# Nanobody variants against *Dictyostelium* type-1 glutamine synthetase 1

The target is type-1 glutamine synthetase 1 (glnA1) from *Dictyostelium discoideum*.

Target sequence: PRNSLQRAIDRLKNKFGISLKGSFEEEFYLIKKGDNNNSSVASLLNSIEKLDHGTFANYHSLDCYGDILEKITNALEEQGLPIEQLLSESGSGQFEITIDYTDIMEACDRHIIVRQTINSIASYNGYIATFIPKPFDGLVGSGCHAHLSLWDTNDSNLTPDANGECGLSLVNQFFIGGLLKHSKSLTALFNTTPNSYKRLKPFYWSGCNVSWGLDNKESFIRIPSSPFSATDGCSNFEIKTIDHTSNPYLAMAGIIHAGFDGIENSIAPPPPTSLFDQSVLNNQLIPSNFEDAIQSLKENHYLCENIGNDISNAFIHVKLAENKILKELSDDDQILKLLELF

Starting nanobody (VHH), numbered sequentially along the chain: QLQLVESGGGLVQAGGSLRLSCTASGFTWTMGWFRQGPGKEREFVASISKSGGYTYYADSVKGRFTISRDNAKNTLYLQMNSLKSEDTAVYYCAASFVWYSGGRLLTSEGDYDFWGKGTRVTVSS

Predicted starting complex, target first:
Amino acid sequence: PRNSLQRAIDRLKNKFGISLKGSFEEEFYLIKKGDNNNSSVASLLNSIEKLDHGTFANYHSLDCYGDILEKITNALEEQGLPIEQLLSESGSGQFEITIDYTDIMEACDRHIIVRQTINSIASYNGYIATFIPKPFDGLVGSGCHAHLSLWDTNDSNLTPDANGECGLSLVNQFFIGGLLKHSKSLTALFNTTPNSYKRLKPFYWSGCNVSWGLDNKESFIRIPSSPFSATDGCSNFEIKTIDHTSNPYLAMAGIIHAGFDGIENSIAPPPPTSLFDQSVLNNQLIPSNFEDAIQSLKENHYLCENIGNDISNAFIHVKLAENKILKELSDDDQILKLLELF
Amino acid sequence: QLQLVESGGGLVQAGGSLRLSCTASGFTWTMGWFRQGPGKEREFVASISKSGGYTYYADSVKGRFTISRDNAKNTLYLQMNSLKSEDTAVYYCAASFVWYSGGRLLTSEGDYDFWGKGTRVTVSS
Repeated sequence: PRNSLQRAIDRLKNKFGISLKGSFEEEFYLIKKGDNNNSSVASLLNSIEKLDHGTFANYHSLDCYGDILEKITNALEEQGLPIEQLLSESGSGQFEITIDYTDIMEACDRHIIVRQTINSIASYNGYIATFIPKPFDGLVGSGCHAHLSLWDTNDSNLTPDANGECGLSLVNQFFIGGLLKHSKSLTALFNTTPNSYKRLKPFYWSGCNVSWGLDNKESFIRIPSSPFSATDGCSNFEIKTIDHTSNPYLAMAGIIHAGFDGIENSIAPPPPTSLFDQSVLNNQLIPSNFEDAIQSLKENHYLCENIGNDISNAFIHVKLAENKILKELSDDDQILKLLELF
Repeated sequence: QLQLVESGGGLVQAGGSLRLSCTASGFTWTMGWFRQGPGKEREFVASISKSGGYTYYADSVKGRFTISRDNAKNTLYLQMNSLKSEDTAVYYCAASFVWYSGGRLLTSEGDYDFWGKGTRVTVSS
């Protein structure tokens, strides 16, 4: 898969002189281990619920978890990892770490190391760190949002254009057009377990609408604004659906080949949507389950051939088998199994 | 909600010294000091990371002021030496809800989420 991403990077650079940079927003829960071993989902949820309640939950979570968070941040800094920030998220015991943007291959390599470090530090200190997309039905899900931008051979950011739609250059709009065209197939690469689809619901800010727009948290592609967006344009775009079940190298290879298609064929995206636009209710959605997503990928010969037919075929067969096994488990046993992996 | 309470302000002669304290009611990441002189906008004075390993000072106070913290007491300090009349201000303690890596120094008001009510420092000539 890493070699597949390198071929995608080379393809985009060789044809168009464009490189991709990116960063990840990695959401996770910290669960304190109990005296009786947290061996059931109910005991795990009870540990979270006892620590965090109400509108002041974000500060109470920070205050309750301060010591473990400090150990995590110290370890990341000591390893020289390019982490920008850590903050409390909406869920009780939920946190987010943001990786500094860099060349996309390096961003993927660092994503793996950051997750390993968080898991290791948590485990040594009596915690479970979990990146499961939807570990608890009553709590918000965990995503792995990607912020991406296009750069030329002179290391100038090609993404912004203050005069462009949503502050984006025309080439970036075509890239997004390609992403939206292939969004259903890309979902198979982004969201690879039955649990992933418990998170991907309308109105959960998971980005399951096949659309794009400025600051639109319900869109597959969100364009973040800044105080300078009106004068300088928007510097990046965000894919919201990606979660930690994805292989980052395959996910980014798919993104690059989809965007390449958009640029090569001048695929304009549909008009952007806003969170307050009533037409959002009628937007096309990404697949609601893995079987439909993987079927879309199987039928997408363009993505499969460019990623590599052997790699794509192996991915499809392995993930279908894994999903069949997971779906035979009770909901609780599925979560306990996923804790070993994510 | 996090409470930040400043103390140690008062009247001091020019050239003198004063030490401000700020006690936080709970966990904090980066902390800082700001000040607002008569008829002026609030301005950055100094900041310090959670570990104490990263500090930053406004040019106007470099070499005269020292920021420090005692995490066991949840207390932030500002040692002010060689005080000048232009140091007369209300001094505010601030804290960030977000951890930022040590290479990012928080020097703007917008970088801070929690604020104390301030302590007055008056430097007489």

Every structure and binding outcome here is a prediction from a modeled interface, not a measurement.

## 1. Gly26→Asn

In the starting nanobody, which serves as the first template, Gly26 only grazes the target's helical residues Tyr59 and Asp63. Replacing it with Asn is predicted to impair binding severely, and the template is unchanged.

The candidate cannot be placed reliably on the target. Since glycine contributes so little contact, its value may lie in its small size or in backbone angles that other residues adopt less readily.

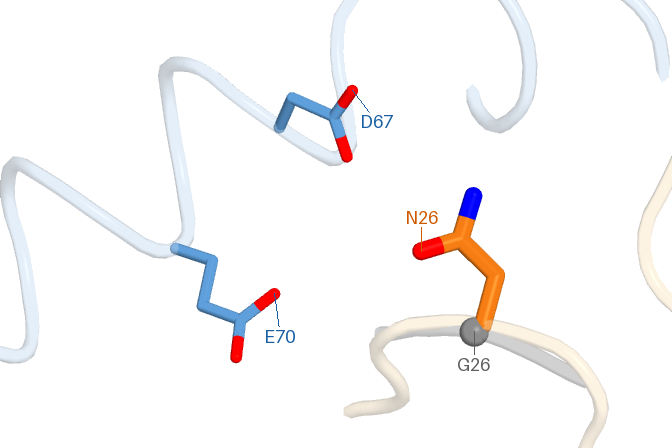
Gly26→Asn, with the old binder laid onto the new pose, showing the old residue in gray, the new side chain in orange and target Asp67 and Glu70 in blue. Only one of the repeated predictions is pictured each time, with dashes for its possible hydrogen bonds; the text goes by what most predictions agree on, which may be fewer bonds.

## 2. Gly26→Ser

This replacement puts a smaller polar side chain at the same binder position, on the fringe of target Tyr59 and Asp63. The candidate scores far below the template, so Gly26 stays.

Again, no dependable binding geometry emerges. That even serine is poorly tolerated suggests that this loop needs either glycine's flexibility or the absence of a side chain.

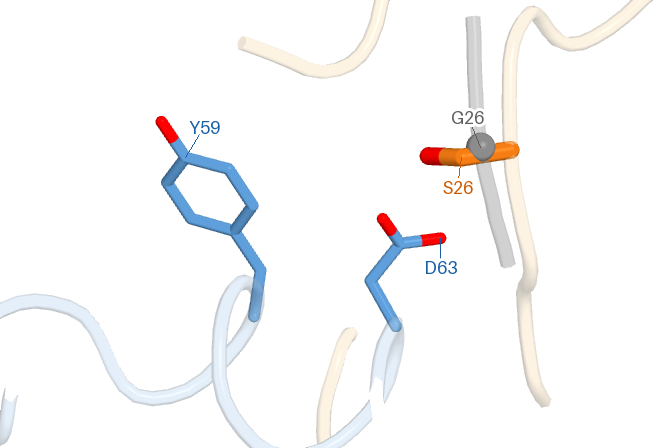
Gly26→Ser, shown with target Tyr59 and Asp63.

## 3. Trp29→Met and Val98→Thr

Binder Trp29 rests against the target's helical Leu62, Leu69 and Glu70, while binder Val98 contacts Gln85 and Leu87 on a target strand. Together, the replacements are expected to hurt greatly, and neither is kept.

The modeled complex is too uncertain to assign new contacts. Methionine lacks the broad, rigid indole ring, and threonine introduces a hydroxyl at a position next to a leucine. Either change could be responsible.

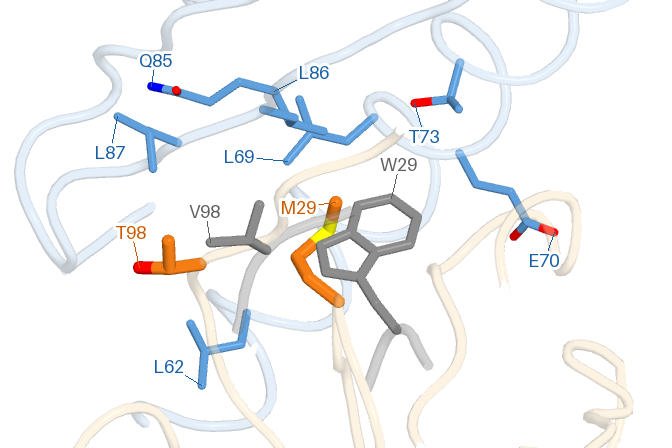
Trp29→Met and Val98→Thr, shown with target Leu62, Leu69, Glu70, Thr73, Gln85, Leu86 and Leu87.

## 4. Phe97→Ile

The ring of binder Phe97 lies against target Asn58, Tyr59, Leu62 and Ser88. Isoleucine here is predicted to improve binding, and this candidate becomes the template.

Ile97 retains the contacts with Tyr59 and Leu62 and gives up those with Asn58 and Ser88. A compact side chain may fit beside the helix with less strain than a phenyl ring, although the contacts alone do not explain the gain.

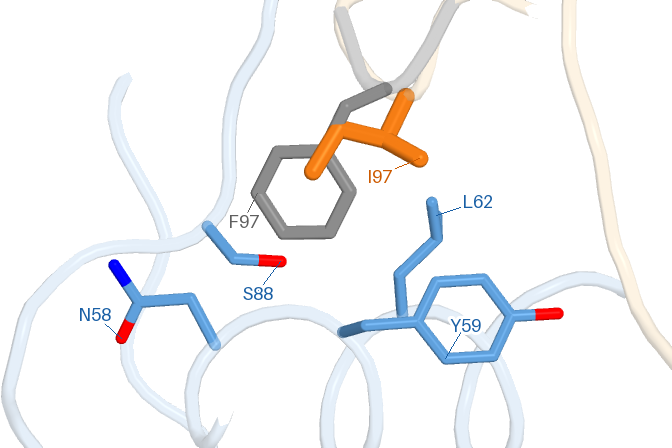
Phe97→Ile, shown with target Asn58, Tyr59, Leu62 and Ser88.

## 5. Ser101→Ala

Binder Ser101 hydrogen-bonds through its hydroxyl to the backbone of target Ile83, and through its own backbone to that of Glu84. The alanine replacement is predicted to be deleterious and is not carried forward.

Ala101 preserves the backbone bond to Glu84 but loses the bond to Ile83. One plausible cost is that its methyl group occupies space beside polar backbone atoms without offering them a partner.

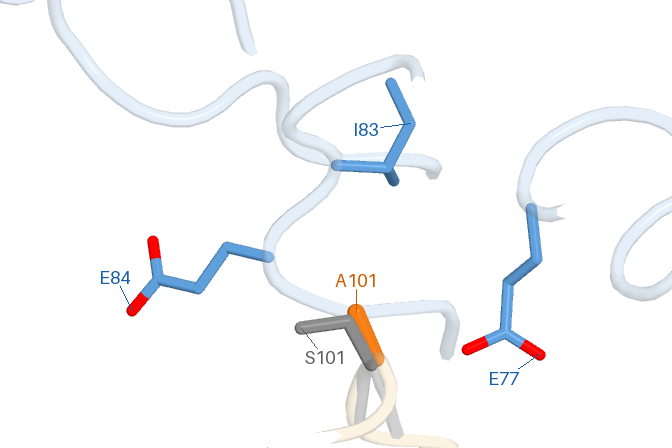
Ser101→Ala, shown with target Glu77, Ile83 and Glu84.

## 6. Ile97→Ser

Binder Ile97, which contacts target Tyr59 and Leu62, gives way to a small polar residue. The replacement is predicted to be roughly neutral, and the template keeps Ile97.

Ser97 makes only a glancing contact with Leu62. Hydrophobic packing at this position therefore seems to add little, and the earlier gain from isoleucine more likely reflects removal of the bulky ring.

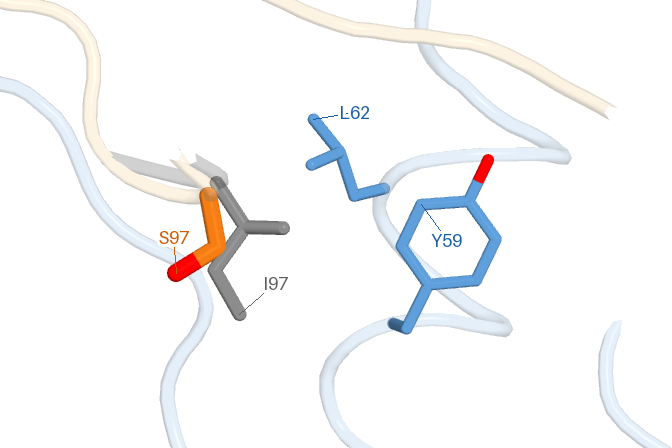
Ile97→Ser, shown with target Tyr59 and Leu62.

## 7. Ser101→Gly

This candidate removes the side chain of binder Ser101, the residue that bonds to the backbone of target Ile83 and Glu84. It scores slightly above the template and takes its place.

Like alanine, Gly101 keeps only the backbone bond to Glu84, so loss of the hydroxyl cannot by itself explain the alanine result. Glycine may compensate by letting the loop settle more comfortably against the target strand.

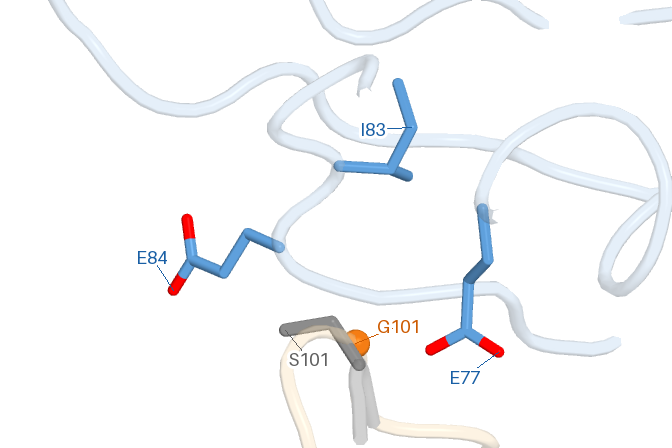
Ser101→Gly, shown with target Glu77, Ile83 and Glu84.

## 8. Trp99→Phe and Tyr100→Asn

Binder Trp99 spans the target's helix and strand, touching Thr73, Glu77, Ile83, Gln85 and Leu86 and pairing its backbone with that of Leu86. Its neighbor Tyr100 leans on target Gln85. The double replacement is predicted to impair binding, and the template stands.

Phe99 keeps the tryptophan's contacts except that with Gln85, to which Asn100 now forms a hydrogen bond. Elsewhere, binder Ile97 reaches target Asn58, and binder Gly101 and Arg104 bond to the backbone of target Ile83. These additions may fail to offset the lost aromatic surface, but the candidate does not separate the two positions.

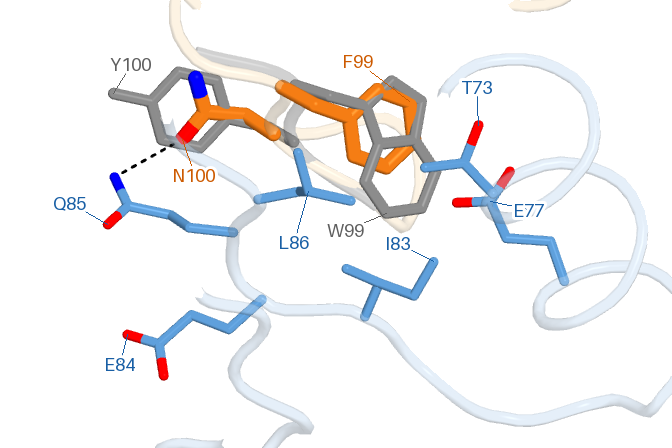
Trp99→Phe and Tyr100→Asn, shown with target Thr73, Glu77, Ile83, Glu84, Gln85 and Leu86.

## 9. Ile97→Met and Gly101→Asn

In the template, Ile97 touches target Tyr59 and Leu62, and Gly101 shares a backbone hydrogen bond with target Glu84. The candidate carrying both replacements scores below the template and is set aside.

Met97 adds a contact with target Asn58, and Asn101 adds a bond to the backbone of target Ile83, so the contacts do not account for the decline. Crowding or reduced loop freedom at 101 is possible, as is a cost of ordering the flexible methionine.

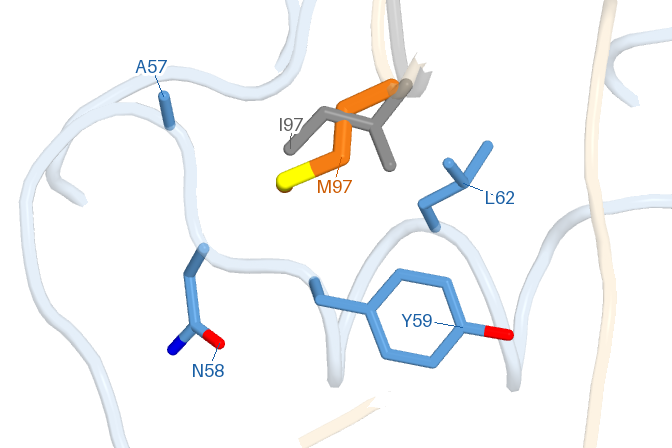
Ile97→Met, shown with target Ala57, Asn58, Tyr59 and Leu62.

## 10. Trp29→Asn

Binder Trp29, whose indole covers target Leu62, Leu69 and Glu70, is now changed on its own. Asparagine is predicted to be strongly deleterious, and Trp29 is retained.

The candidate has no trustworthy placement on the target. A short polar amide is probably unable to cover the leucines or support the loop as tryptophan does. This reading is also consistent with candidate 3, which lacks the same ring.

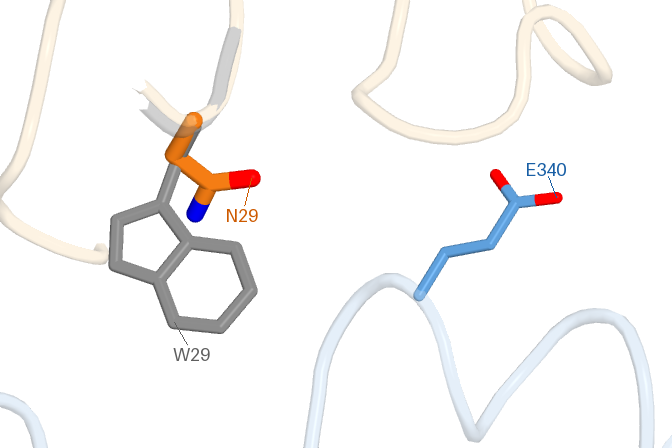
Trp29→Asn, with the old binder laid onto the new pose and target Glu340 drawn.

## 11. Phe27→Trp and Trp99→Tyr

Binder Phe27 sits against target Leu62 and Gly66, with its backbone hydrogen-bonded to Tyr59 and Asp63. Binder Trp99 contacts target Thr73, Glu77, Ile83, Gln85 and Leu86. Changing both is expected to help, and the candidate becomes the template.

Trp27 preserves the phenylalanine's interactions and extends along the helix to Asp67 and Glu70, plausibly because target Gly66 leaves room for a broad ring. Tyr99 loses Gln85, keeps the backbone pairing with Leu86 and trades packing against Glu77 for a hydrogen bond to it. Binder Gly101 gains a backbone bond with target Ile83, while binder Lys50 loses contact with target Glu70. Neither replacement can be credited alone.

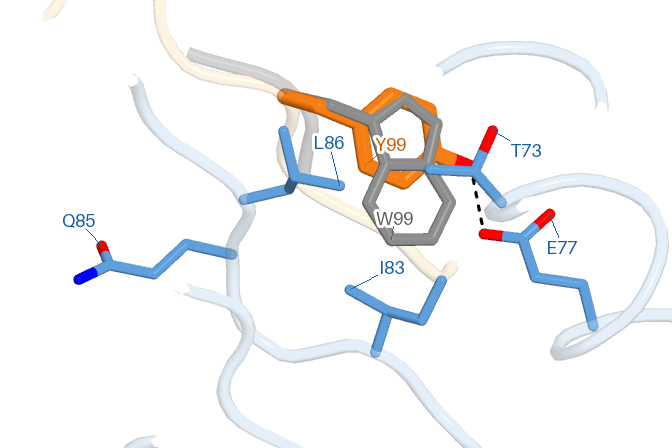
Trp99→Tyr, shown with target Thr73, Glu77, Ile83, Gln85 and Leu86.

## 12. Tyr99→Phe

This replacement removes the hydroxyl through which binder Tyr99 bonds to target Glu77, on a ring that touches Thr73, Ile83 and Leu86. The candidate scores about level with the template, which keeps Tyr99.

Phe99 maintains the ring contacts and the backbone pairing with Leu86. The bond to Glu77 thus appears dispensable, perhaps because water serves the carboxylate equally well. The result also casts suspicion on Tyr100→Asn in candidate 8, although that template differs.

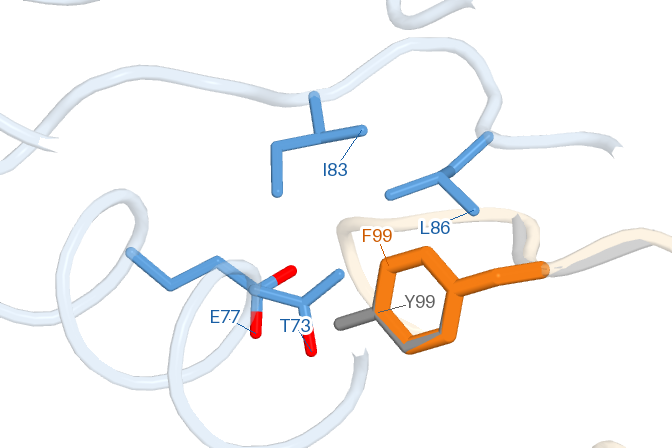
Tyr99→Phe, shown with target Thr73, Glu77, Ile83 and Leu86.

## 13. Trp27→Lys

Binder Trp27 lies across target Leu62, Gly66, Asp67 and Glu70, and its backbone bonds to Tyr59 and Asp63. A lysine in its place is predicted to impair binding sharply, so Trp27 stays.

Lys27 forms a salt bridge with Asp67 and keeps the Leu62 contact and the Asp63 bond, but loses Gly66, Glu70 and the bond to Tyr59. Binder Gln1 takes over from Leu2 against target Tyr59 and hydrogen-bonds to it, and binder Ile97 reaches target Asn58. Although this helical surface is acidic, charge pairing appears to be a poor substitute for aromatic coverage.

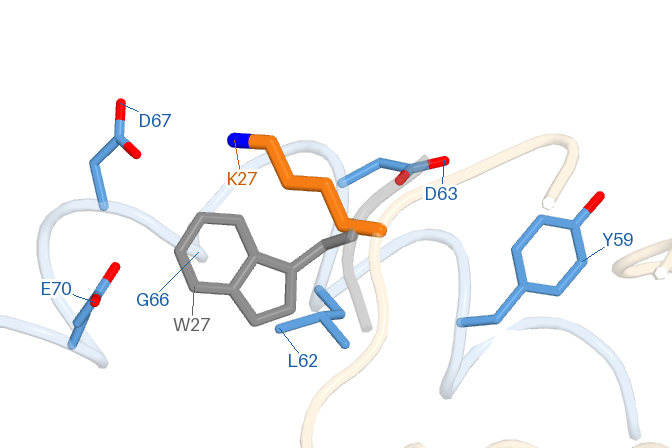
Trp27→Lys, shown with target Tyr59, Leu62, Asp63, Gly66, Asp67 and Glu70.

## 14. Tyr100→Ser

Binder Tyr100 rests on Gln85 of the target strand. With serine here, the candidate scores far below the template and is not adopted.

Its position on the target is too uncertain to describe. The effect exceeds what the modest Gln85 contact would suggest, so the ring may also help shape the binding loop. That would fit the decline in candidate 8, which carries Asn100.

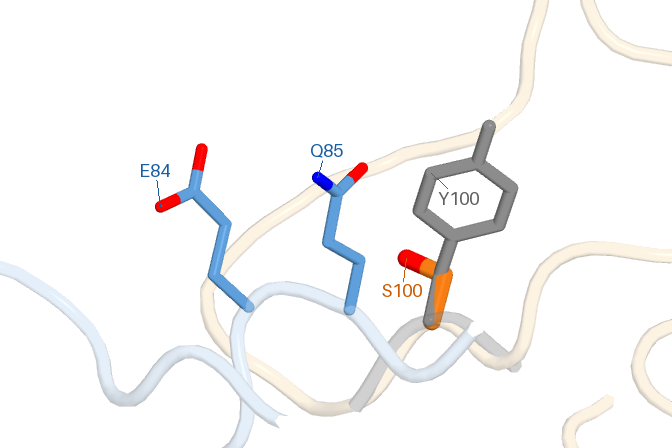
Tyr100→Ser, shown with target Glu84 and Gln85.

## The final design and what the target favors

The best design is candidate 11, which carries Phe27→Trp, Phe97→Ile, Trp99→Tyr and Ser101→Gly. It is predicted to bind far better than the starting nanobody, and its interface is modeled with confidence.

Final sequence: QLQLVESGGGLVQAGGSLRLSCTASGWTWTMGWFRQGPGKEREFVASISKSGGYTYYADSVKGRFTISRDNAKNTLYLQMNSLKSEDTAVYYCAASIVYYGGGRLLTSEGDYDFWGKGTRVTVSS

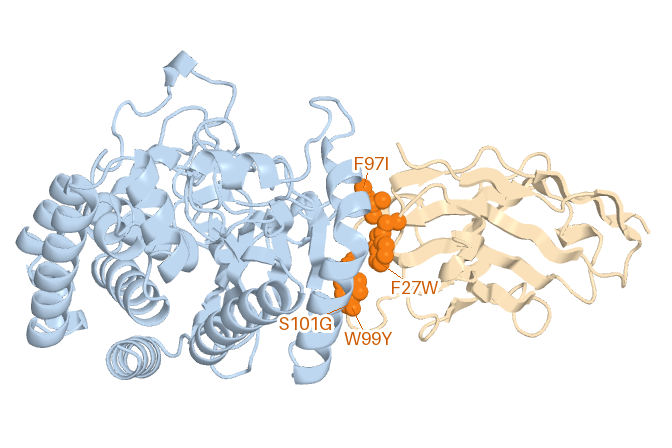
The whole final complex, with the target in pale blue, the binder in pale orange and the side chains that differ from the start as orange spheres.

Against the target's helical surface from Leu62 to Glu70, the predictions favor large aromatic residues at binder positions 27 and 29, with tryptophan at both in the best design, preceded by glycine at 26. Along the target strand, they favor Tyr or Phe at binder position 99, with its backbone paired to target Leu86, followed by tyrosine at 100 and, by a slight margin over serine, glycine at 101. Binder position 97 does better with Ile or Ser than with Phe. Binder Val98 remains against target Leu87, though it is never varied alone.

The predictions disfavor Asn or Ser at binder position 26, Lys at 27, small polar residues at 29 or 100, and Ala at 101. Overall, they favor preserving aromatic coverage and backbone pairing over trading them for extra side-chain hydrogen bonds or a salt bridge.